# Nanobody design against a bleomycin resistance protein

Target, the bleomycin resistance protein from Pseudomonadota (possibly one domain of it): MEWAALVPELICSDLAESVCFYRDVLGFRIRFERPEDGFAYLEIGRAQLMLEQYSRDAWLIGLLERPFGRGINLQIEVDSLDPILDRIRNAGVALFVEPRTSWYRQDDIEHGQIEMLVQDPDGYLLRLVEILPERPVSG

Starting nanobody (VHH, 117 residues): QLQLVESGGGLVQAGGSMRLSCAASGSIIGYTMGWHRQAPGKQRELVAAIKNRRTNYDDSVKGRFTISRDNTKNTVYLQMNSLKVEDTAVYYCARRRFQGGGVESYWGQGTQVTVSS

Structure prediction before any mutation:
Amino acid sequence: MEWAALVPELICSDLAESVCFYRDVLGFRIRFERPEDGFAYLEIGRAQLMLEQYSRDAWLIGLLERPFGRGINLQIEVDSLDPILDRIRNAGVALFVEPRTSWYRQDDIEHGQIEMLVQDPDGYLLRLVEILPERPVSG
Amino acid sequence: QLQLVESGGGLVQAGGSMRLSCAASGSIIGYTMGWHRQAPGKQRELVAAIKNRRTNYDDSVKGRFTISRDNTKNTVYLQMNSLKVEDTAVYYCARRRFQGGGVESYWGQGTQVTVSS
């Protein structure tokens, strides 16, 4: 698996809690981790992100208040939303936006996706997307 | 570069069945795989598409054609039953990816399907 050229790093209030959420609820896998440095590198499909435990030495440009990551959402393409949605509901996590399907016409073909939005334990907004097979424009 | 090679086409009588195969030189996991066809004098049209376990079909083939895939062989199939003369076309395999409003496409060279009455 290749390394992504852009990899977000999310400062976490509780790294262990965040790792459990991304791994066990969303289905990320740990590519590697440095627990002694409060760091984990995660991936799902081709998406990659880093989680780092908050510390006074973190590269912060201001006071960090919940929800974290205000003004950003991370779009993450996954193979299927259904198992993730089941785990989100079983974990009692509320969705920011419930699953919705959108279709975009290009000539005589429509391209579709299902998306849902969820916040991680610190409030970082994630936009999970399942791309659907295209369909003929209904005729 | 990714290569897609179709096989299984030929001549078949109306009401008959045929199975097309498309072997990819690389992974098909996570991509939309599809069959398109082009009859003489017509534009190429989408016949069937599959991504993961979801499928879509053109109305003219629904219930008669089935798209499927084998991820371990990087191969996609089109089972065509109850063939009609109007199914006569060159059938193209495609691997496509829709992202950010853009579409990346790779095409095979096509295989001729001819349905005789």
């Amino acid at each position: 698996m290749e390394w992504a050229a852009l990899v977000p790093e999310l400062i976490c209030s509780d790294l262990a809690e965040s790792v459990c959420f991304y791994r066990d609820v969303l289905g990320f896998r740990i590519r590697f981790e440095r627990p002694e440095d409060g760091f984990a590198y995660l991936e799902i499909g081709r998406a990659q992100l880093m989680l780092e435990q908050y510390s006074r030495d973190a590269w912060l440009i201001g006071l960090l208040e919940r929800p974290f990551g205000r003004g950003i959402n991370l779009q993450i393409e996954v193979d299927s939303l259904d198992p993730i949605l089941d785990r989100i509901r079983n974990a009692g996590v509320a969705l920011f936006v419930e699953p919705r399907t959108s279709w975009y016409r290009q000539d005589d073909i429509e391209h579709g996706q299902i998306e849902m939005l969820v916040q991680d334990p610190d409030g970082y907004l994630l936009r999970l997307v399942e791309i659907l097979p295209e369909r003929p424009v209904s005729g | 570069q990714l290569q897609l090679v179709e096989s299984g086409g030929g001549l078949v009588q109306a009401g008959g069945s045929m199975r097309l195969s498309c072997a990819a030189s690389g992974s098909i996991i996570g991509y939309t795989m599809g069959w398109h066809r082009q009859a003489p004098g017509k534009q190429r049209e989408l016949v069937a598409a599959i991504k993961n376990r979801r499928t879509n079909y053109d109305d003219s083939v629904k219930g008669r054609f089935t798209i499927s895939r084998d991820n371990t062989k990087n191969t996609v199939y089109l089972q065509m039953n109850s063939l009609k003369v109007e199914d006569t076309a060159v059938y193209y395999c495609a691997r496509r990816r829709f992202q950010g409003g853009g579409v990346e496409s790779y095409w095979g060279q096509g295989t001729q399907v001819t349905v005789s009455s």

The site centres on the target's C-terminal stretch, Glu130 to Pro136, where a strand runs into a loop. Other strands supply Glu77, Tyr104, Ile109 and His111, and loops add Arg46 and Asp79. Numbering is sequential along each chain and follows no antibody scheme.

All structures and outcomes here are computed predictions, untested by experiment. Each trial makes one or more replacements in the incumbent, the best design so far.

## Trial 1: N56S

Asn56, in the binder's CDR2, hydrogen-bonds to the backbone of target Pro133 and rests against Arg135. With serine there, predicted binding is about the same, and the incumbent stays. Ser56 keeps the Arg135 contact and bonds to the backbone of target Glu134 instead, so one small polar group seems able to stand in for another.

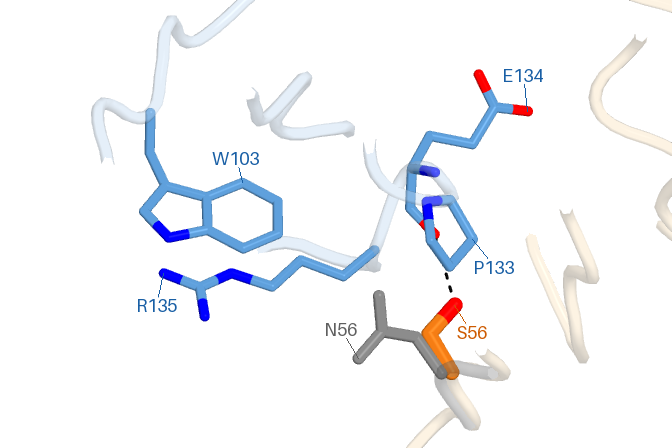
N56S beside target Trp103, Pro133, Glu134 and Arg135, with the old side chain gray, the new one orange and target residues blue. Here and below, any dashes link polar atoms that lie close in one sampled model; a bond that most other predictions lack is treated as absent in the text.

## Trial 2: F98I

The ring of Phe98, in CDR3, lies against target Tyr104, His111 and Ile131. Isoleucine makes predicted binding far weaker, and the variant cannot be placed reliably on the target. Hydrophobicity alone appears insufficient: a shorter, branched side chain probably cannot cover the surface that a flat ring does.

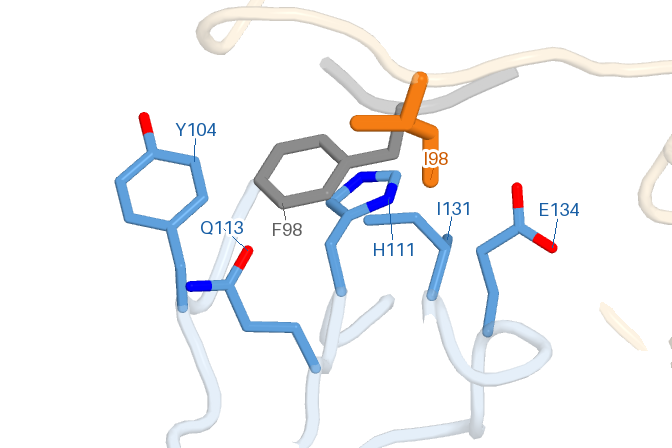
F98I with target Tyr104, His111, Gln113, Ile131 and Glu134.

## Trial 3: I50F

Ile50 in CDR2 only grazes target Pro133. Predicted binding is essentially unchanged with phenylalanine, which is not kept. The larger side chain makes no more of Pro133, and a new hydrogen bond elsewhere, from binder His36 to target Glu134, brings no net benefit.

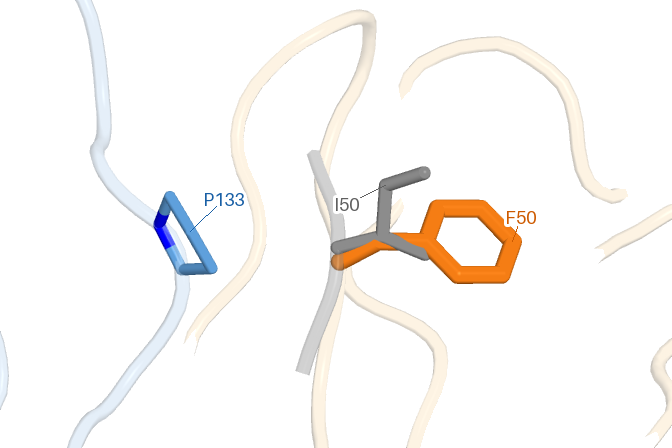
I50F beside target Pro133.

## Trial 4: A49N

Ala49 in CDR2 sits against target Glu134. The replacement leaves predicted binding far weaker, with no dependable model of the complex. A plausible reading is that space is tight here, and that asparagine's larger, polar side chain crowds the target loop.

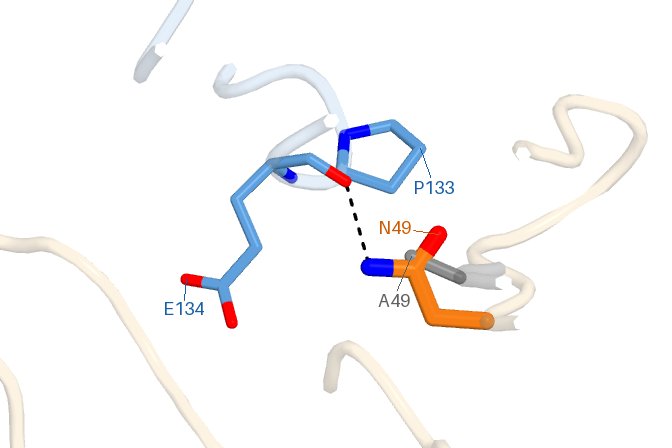
A49N with target Pro133 and Glu134.

## Trial 5: T32K/R54D

Thr32 in CDR1 touches target Pro133, while Arg54 in CDR2 forms a salt bridge with target Glu130 and lies along Leu132 and Pro133. Together the replacements give far weaker predicted binding. No trustworthy pose emerges, but aspartate would put a negative charge near Glu130, and lysine may be too long for position 32. This trial cannot separate the two effects.

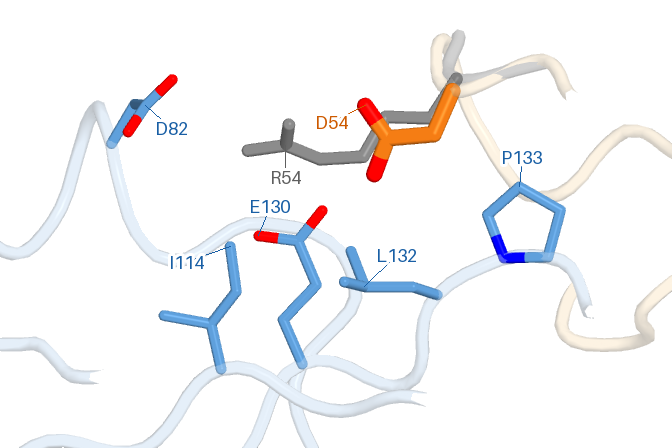
R54D, laid onto the earlier design's pose, with target Asp82, Ile114, Glu130, Leu132 and Pro133.

## Trial 6: N52H

Asn52 in CDR2 hydrogen-bonds to the backbone of target Asp79. Histidine leaves predicted binding about level, so asparagine remains. His52 both touches Asp79 and hydrogen-bonds to it, which suggests an even trade of polar contacts.

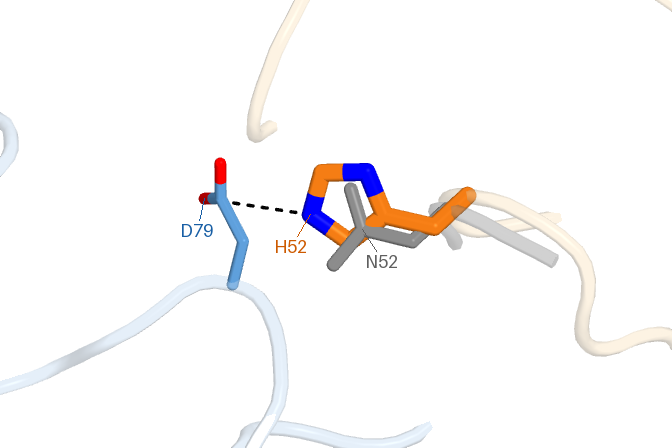
N52H beside target Asp79.

## Trial 7: I50A

Binder Ile50, with its marginal contact to target Pro133, is cut back to alanine. Predicted binding is stronger, and the variant becomes the incumbent. Ala50 still only brushes Pro133, and binder Asp58 loses its contact with target Pro136, so the contacts do not explain the gain. A small residue may let CDR2 settle in a way that neither isoleucine nor phenylalanine allows.

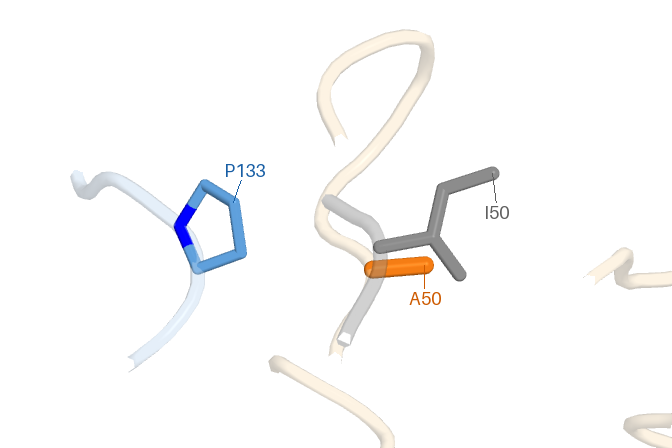
I50A beside target Pro133.

## Trial 8: G100S

Gly100 in CDR3 scarcely reaches target Gln75. Serine makes no appreciable difference to predicted binding and is not carried forward. It adds a hydrogen bond to Gln75, while binder Ala49 loses a contact with target Pro133. The new bond may be worth little more than the bonds to water that it displaces.

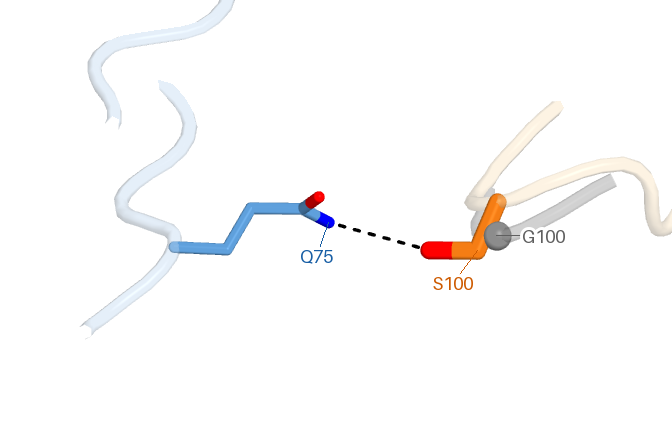
G100S beside target Gln75.

## Trial 9: T55L/R97E

Thr55 in CDR2 makes only glancing contact with target Pro133. Arg97 in CDR3 forms a salt bridge with target Glu77, while also lying near the positively charged target Arg46. Predicted binding is far weaker for the pair, and the binder's placement becomes uncertain. Repulsion from Glu77 could outweigh any attraction that Glu97 has for Arg46, although the leucine may also contribute.

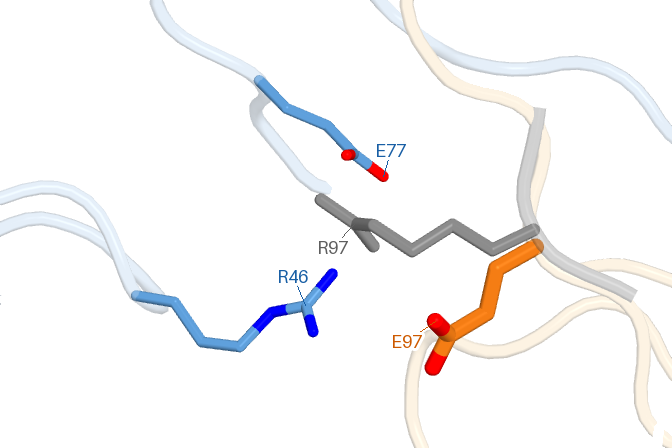
R97E with target Arg46 and Glu77.

## Trial 10: V103P

In the incumbent, Val103 of CDR3 rests on target Gln106 and His111. Proline yields far weaker predicted binding and no reliable pose. Because proline restricts the backbone and lacks an amide hydrogen, it may distort the loop that presents binder Arg97 and Phe98.

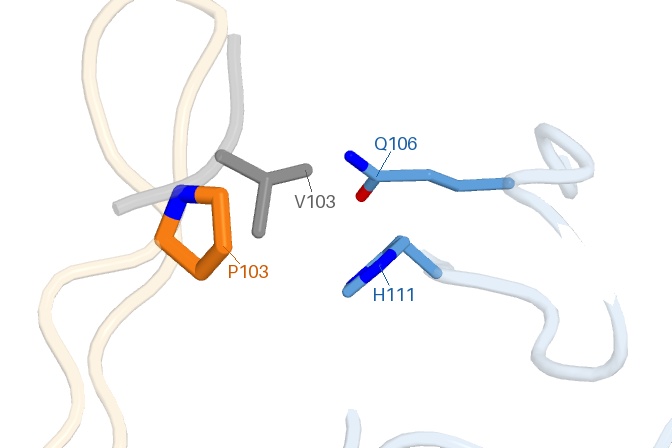
V103P with target Gln106 and His111.

## Trial 11: R54M

Binder Arg54, which pairs with target Glu130 and contacts Leu132 and Pro133, is now replaced alone. With methionine, predicted binding is far weaker, and the complex cannot be modelled with confidence. Methionine offers a long, flexible chain but no charge, so the salt bridge is probably a large part of what arginine provides.

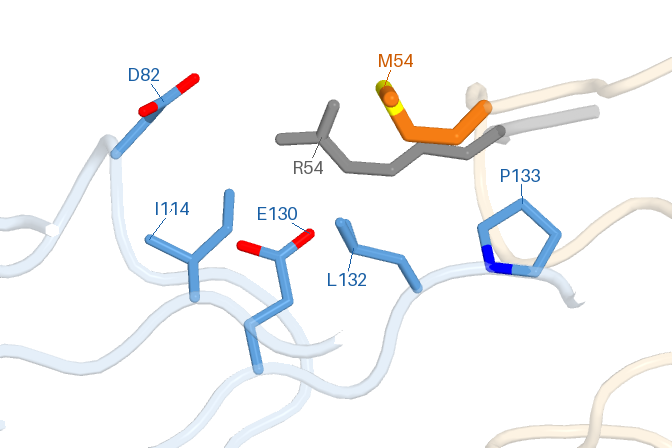
R54M with target Asp82, Ile114, Glu130, Leu132 and Pro133.

## Trial 12: R97D/F98M

Binder Arg97 pairs with target Glu77 near Arg46, and its neighbour Phe98 lies against target Tyr104 and His111. The double replacement has weaker predicted binding and is dropped.

Asp97 finds no lasting partner. Met98 touches target His111, Gly112, Gln113 and Ile131, but not Tyr104. Elsewhere, binder Arg96 gains a contact with His111 and binder Gln99 a hydrogen bond to target Gln75, while binder Ala49 and Lys51 stop packing against Pro133 and Ile131, respectively. Losing the salt bridge, the ring or both probably outweighs the additions.

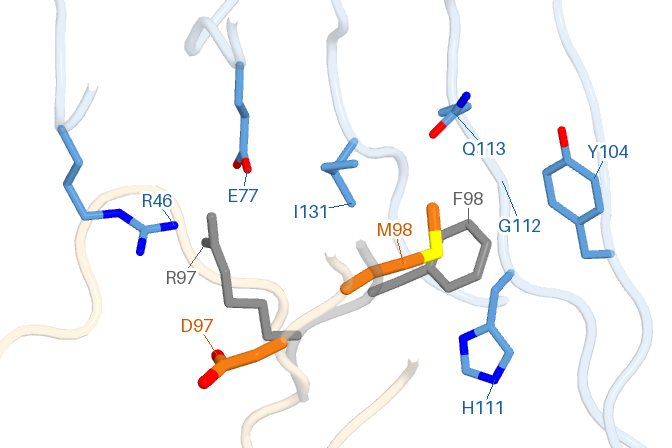
R97D/F98M with target Arg46, Glu77, Tyr104, His111, Gly112, Gln113 and Ile131.

## Trial 13: R96Y/R97K

In CDR3, Arg96 leans on target Glu134 and Arg97 bridges to target Glu77. Predicted binding comes out weaker, and the incumbent stands. Tyr96 touches Glu134 and also target Ile109, while Lys97 keeps the salt bridge and stays near target Arg46, so the contacts show no clear cause. Tyrosine's bulk or lysine's different geometry could be responsible.

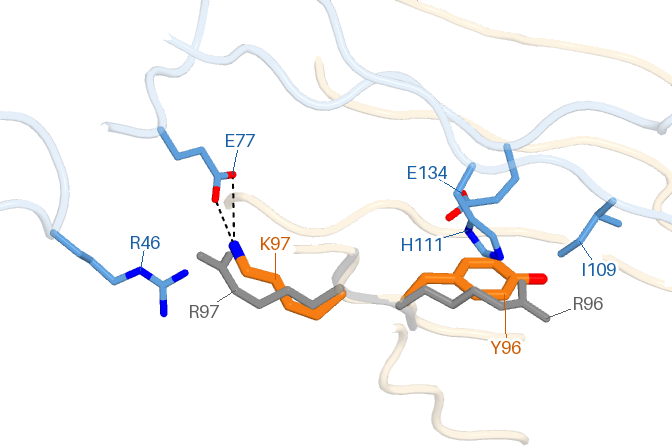
R96Y/R97K with target Arg46, Glu77, Ile109, His111 and Glu134.

## Trial 14: V103S

Binder Val103, in contact with target Gln106 and His111, becomes serine. Predicted binding holds roughly steady, and valine is retained. Ser103 hydrogen-bonds to Gln106 and still touches His111. That both a nonpolar and a polar residue fit supports the idea that proline's difficulty lies in the backbone.

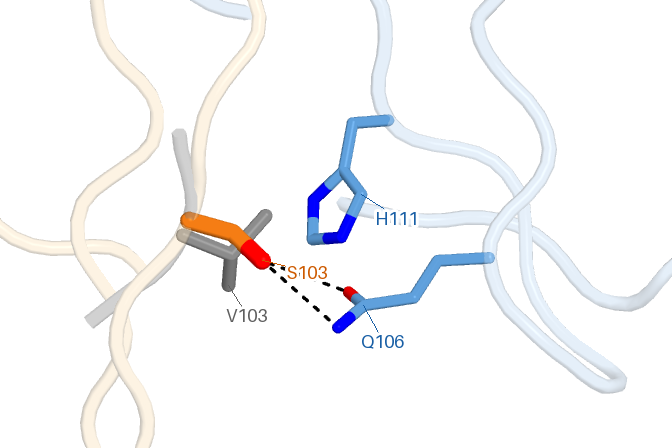
V103S with target Gln106 and His111.

## Trial 15: T32S/K51M

In the incumbent, Thr32 touches target Pro133 and Glu134 and hydrogen-bonds to the latter. Lys51 in CDR2 bonds to the backbone of target Ile131 and lies against Ile131 and Pro133. The pair gives stronger predicted binding, and both replacements join I50A in the incumbent.

Ser32 keeps just the hydrogen bond to Glu134. Met51 gives up the backbone bond but spans target Ile131, Leu132 and Pro133. Binder Asn52 gains packing against target Asp79, as does Phe98 against target Gly112, while binder Ala49 and Arg96 lose theirs against Pro133 and Glu134, respectively. Methionine plausibly suits this hydrophobic stretch better than lysine, but neither replacement is tested alone.

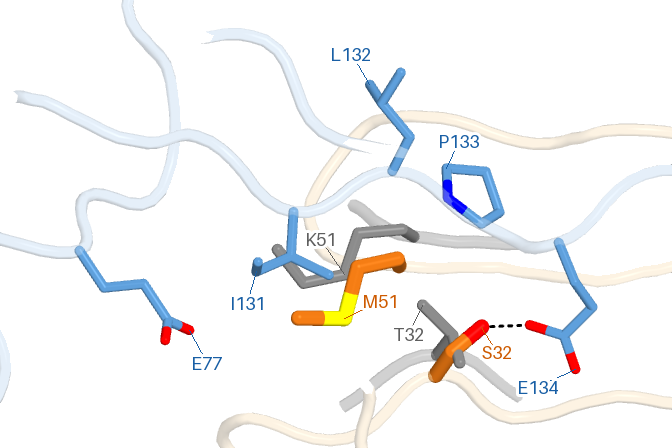
T32S/K51M with target Glu77, Ile131, Leu132, Pro133 and Glu134.

## Trial 16: N52K/R97H

Binder Asn52 now rests on target Asp79, and binder Arg97 still pairs with target Glu77 near Arg46. Predicted binding is far weaker after the two replacements. Lys52 forms a salt bridge with Asp79 and binder Arg96 regains its packing on target Glu134, but His97 hardly reaches Glu77 or Arg46. The lost Glu77 bridge is a likely cause, though a cost from Lys52 cannot be excluded.

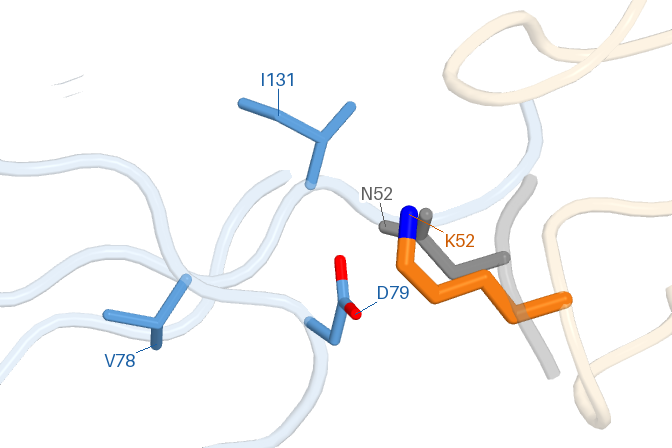
N52K with target Val78, Asp79 and Ile131.

## Trial 17: R96T

In the incumbent, Arg96 forms a salt bridge with target Glu134. Threonine makes predicted binding stronger and is kept. Thr96 hydrogen-bonds to the same glutamate, an exchange that does not by itself explain the gain. A compact polar side chain may fit beside Glu134 with less crowding and less loss of flexibility.

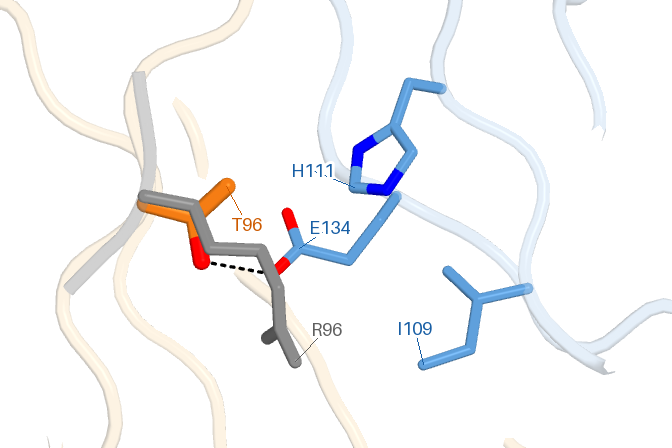
R96T with target Ile109, His111 and Glu134.

## The final design

The best design is that of trial 17, carrying T32S/I50A/K51M/R96T. Its predicted binding is far stronger than that of the starting nanobody, and its interface is modelled with confidence.

Final sequence: QLQLVESGGGLVQAGGSMRLSCAASGSIIGYSMGWHRQAPGKQRELVAAAMNRRTNYDDSVKGRFTISRDNTKNTVYLQMNSLKVEDTAVYYCARTRFQGGGVESYWGQGTQVTVSS

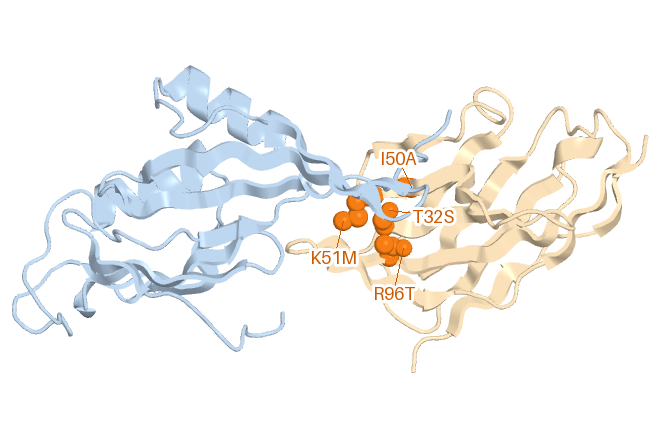
The final complex, with the target pale blue, the binder pale orange and the side chains that differ from the start as orange spheres.

## What this target wants from a binder

The predictions favor a binder that follows the chemistry of the target's C-terminal stretch. Binder Arg54 supplies a positive charge for Glu130, Met51 covers the hydrophobic run from Ile131 to Pro133, and framework Leu46 contacts Ile109 and Glu134 to Pro136. Around target Glu134, small binder residues are favored: Ser32 and Thr96 for hydrogen bonds and Ala49 for packing. Alanine is also preferred at binder position 50, despite making little contact.

In CDR3, the predictions favor Arg97 facing target Glu77 and the aromatic Phe98 against target Tyr104 and His111. Every variant lacking Arg97 has weaker predicted binding, although each also carries a second replacement. Binder positions 52, 56, 100 and 103 each accept an alternative polar residue, but their new hydrogen bonds bring no predicted gain.

The changes to avoid, on these predictions, are removing the positive charge at binder position 54, replacing Arg97, trading away the ring at 98, enlarging Ala49 to asparagine and putting proline at 103. Salt bridges need judging one at a time: those to target Glu130 and Glu77 appear worth protecting, whereas Glu134 is predicted to do better with a small, neutral partner.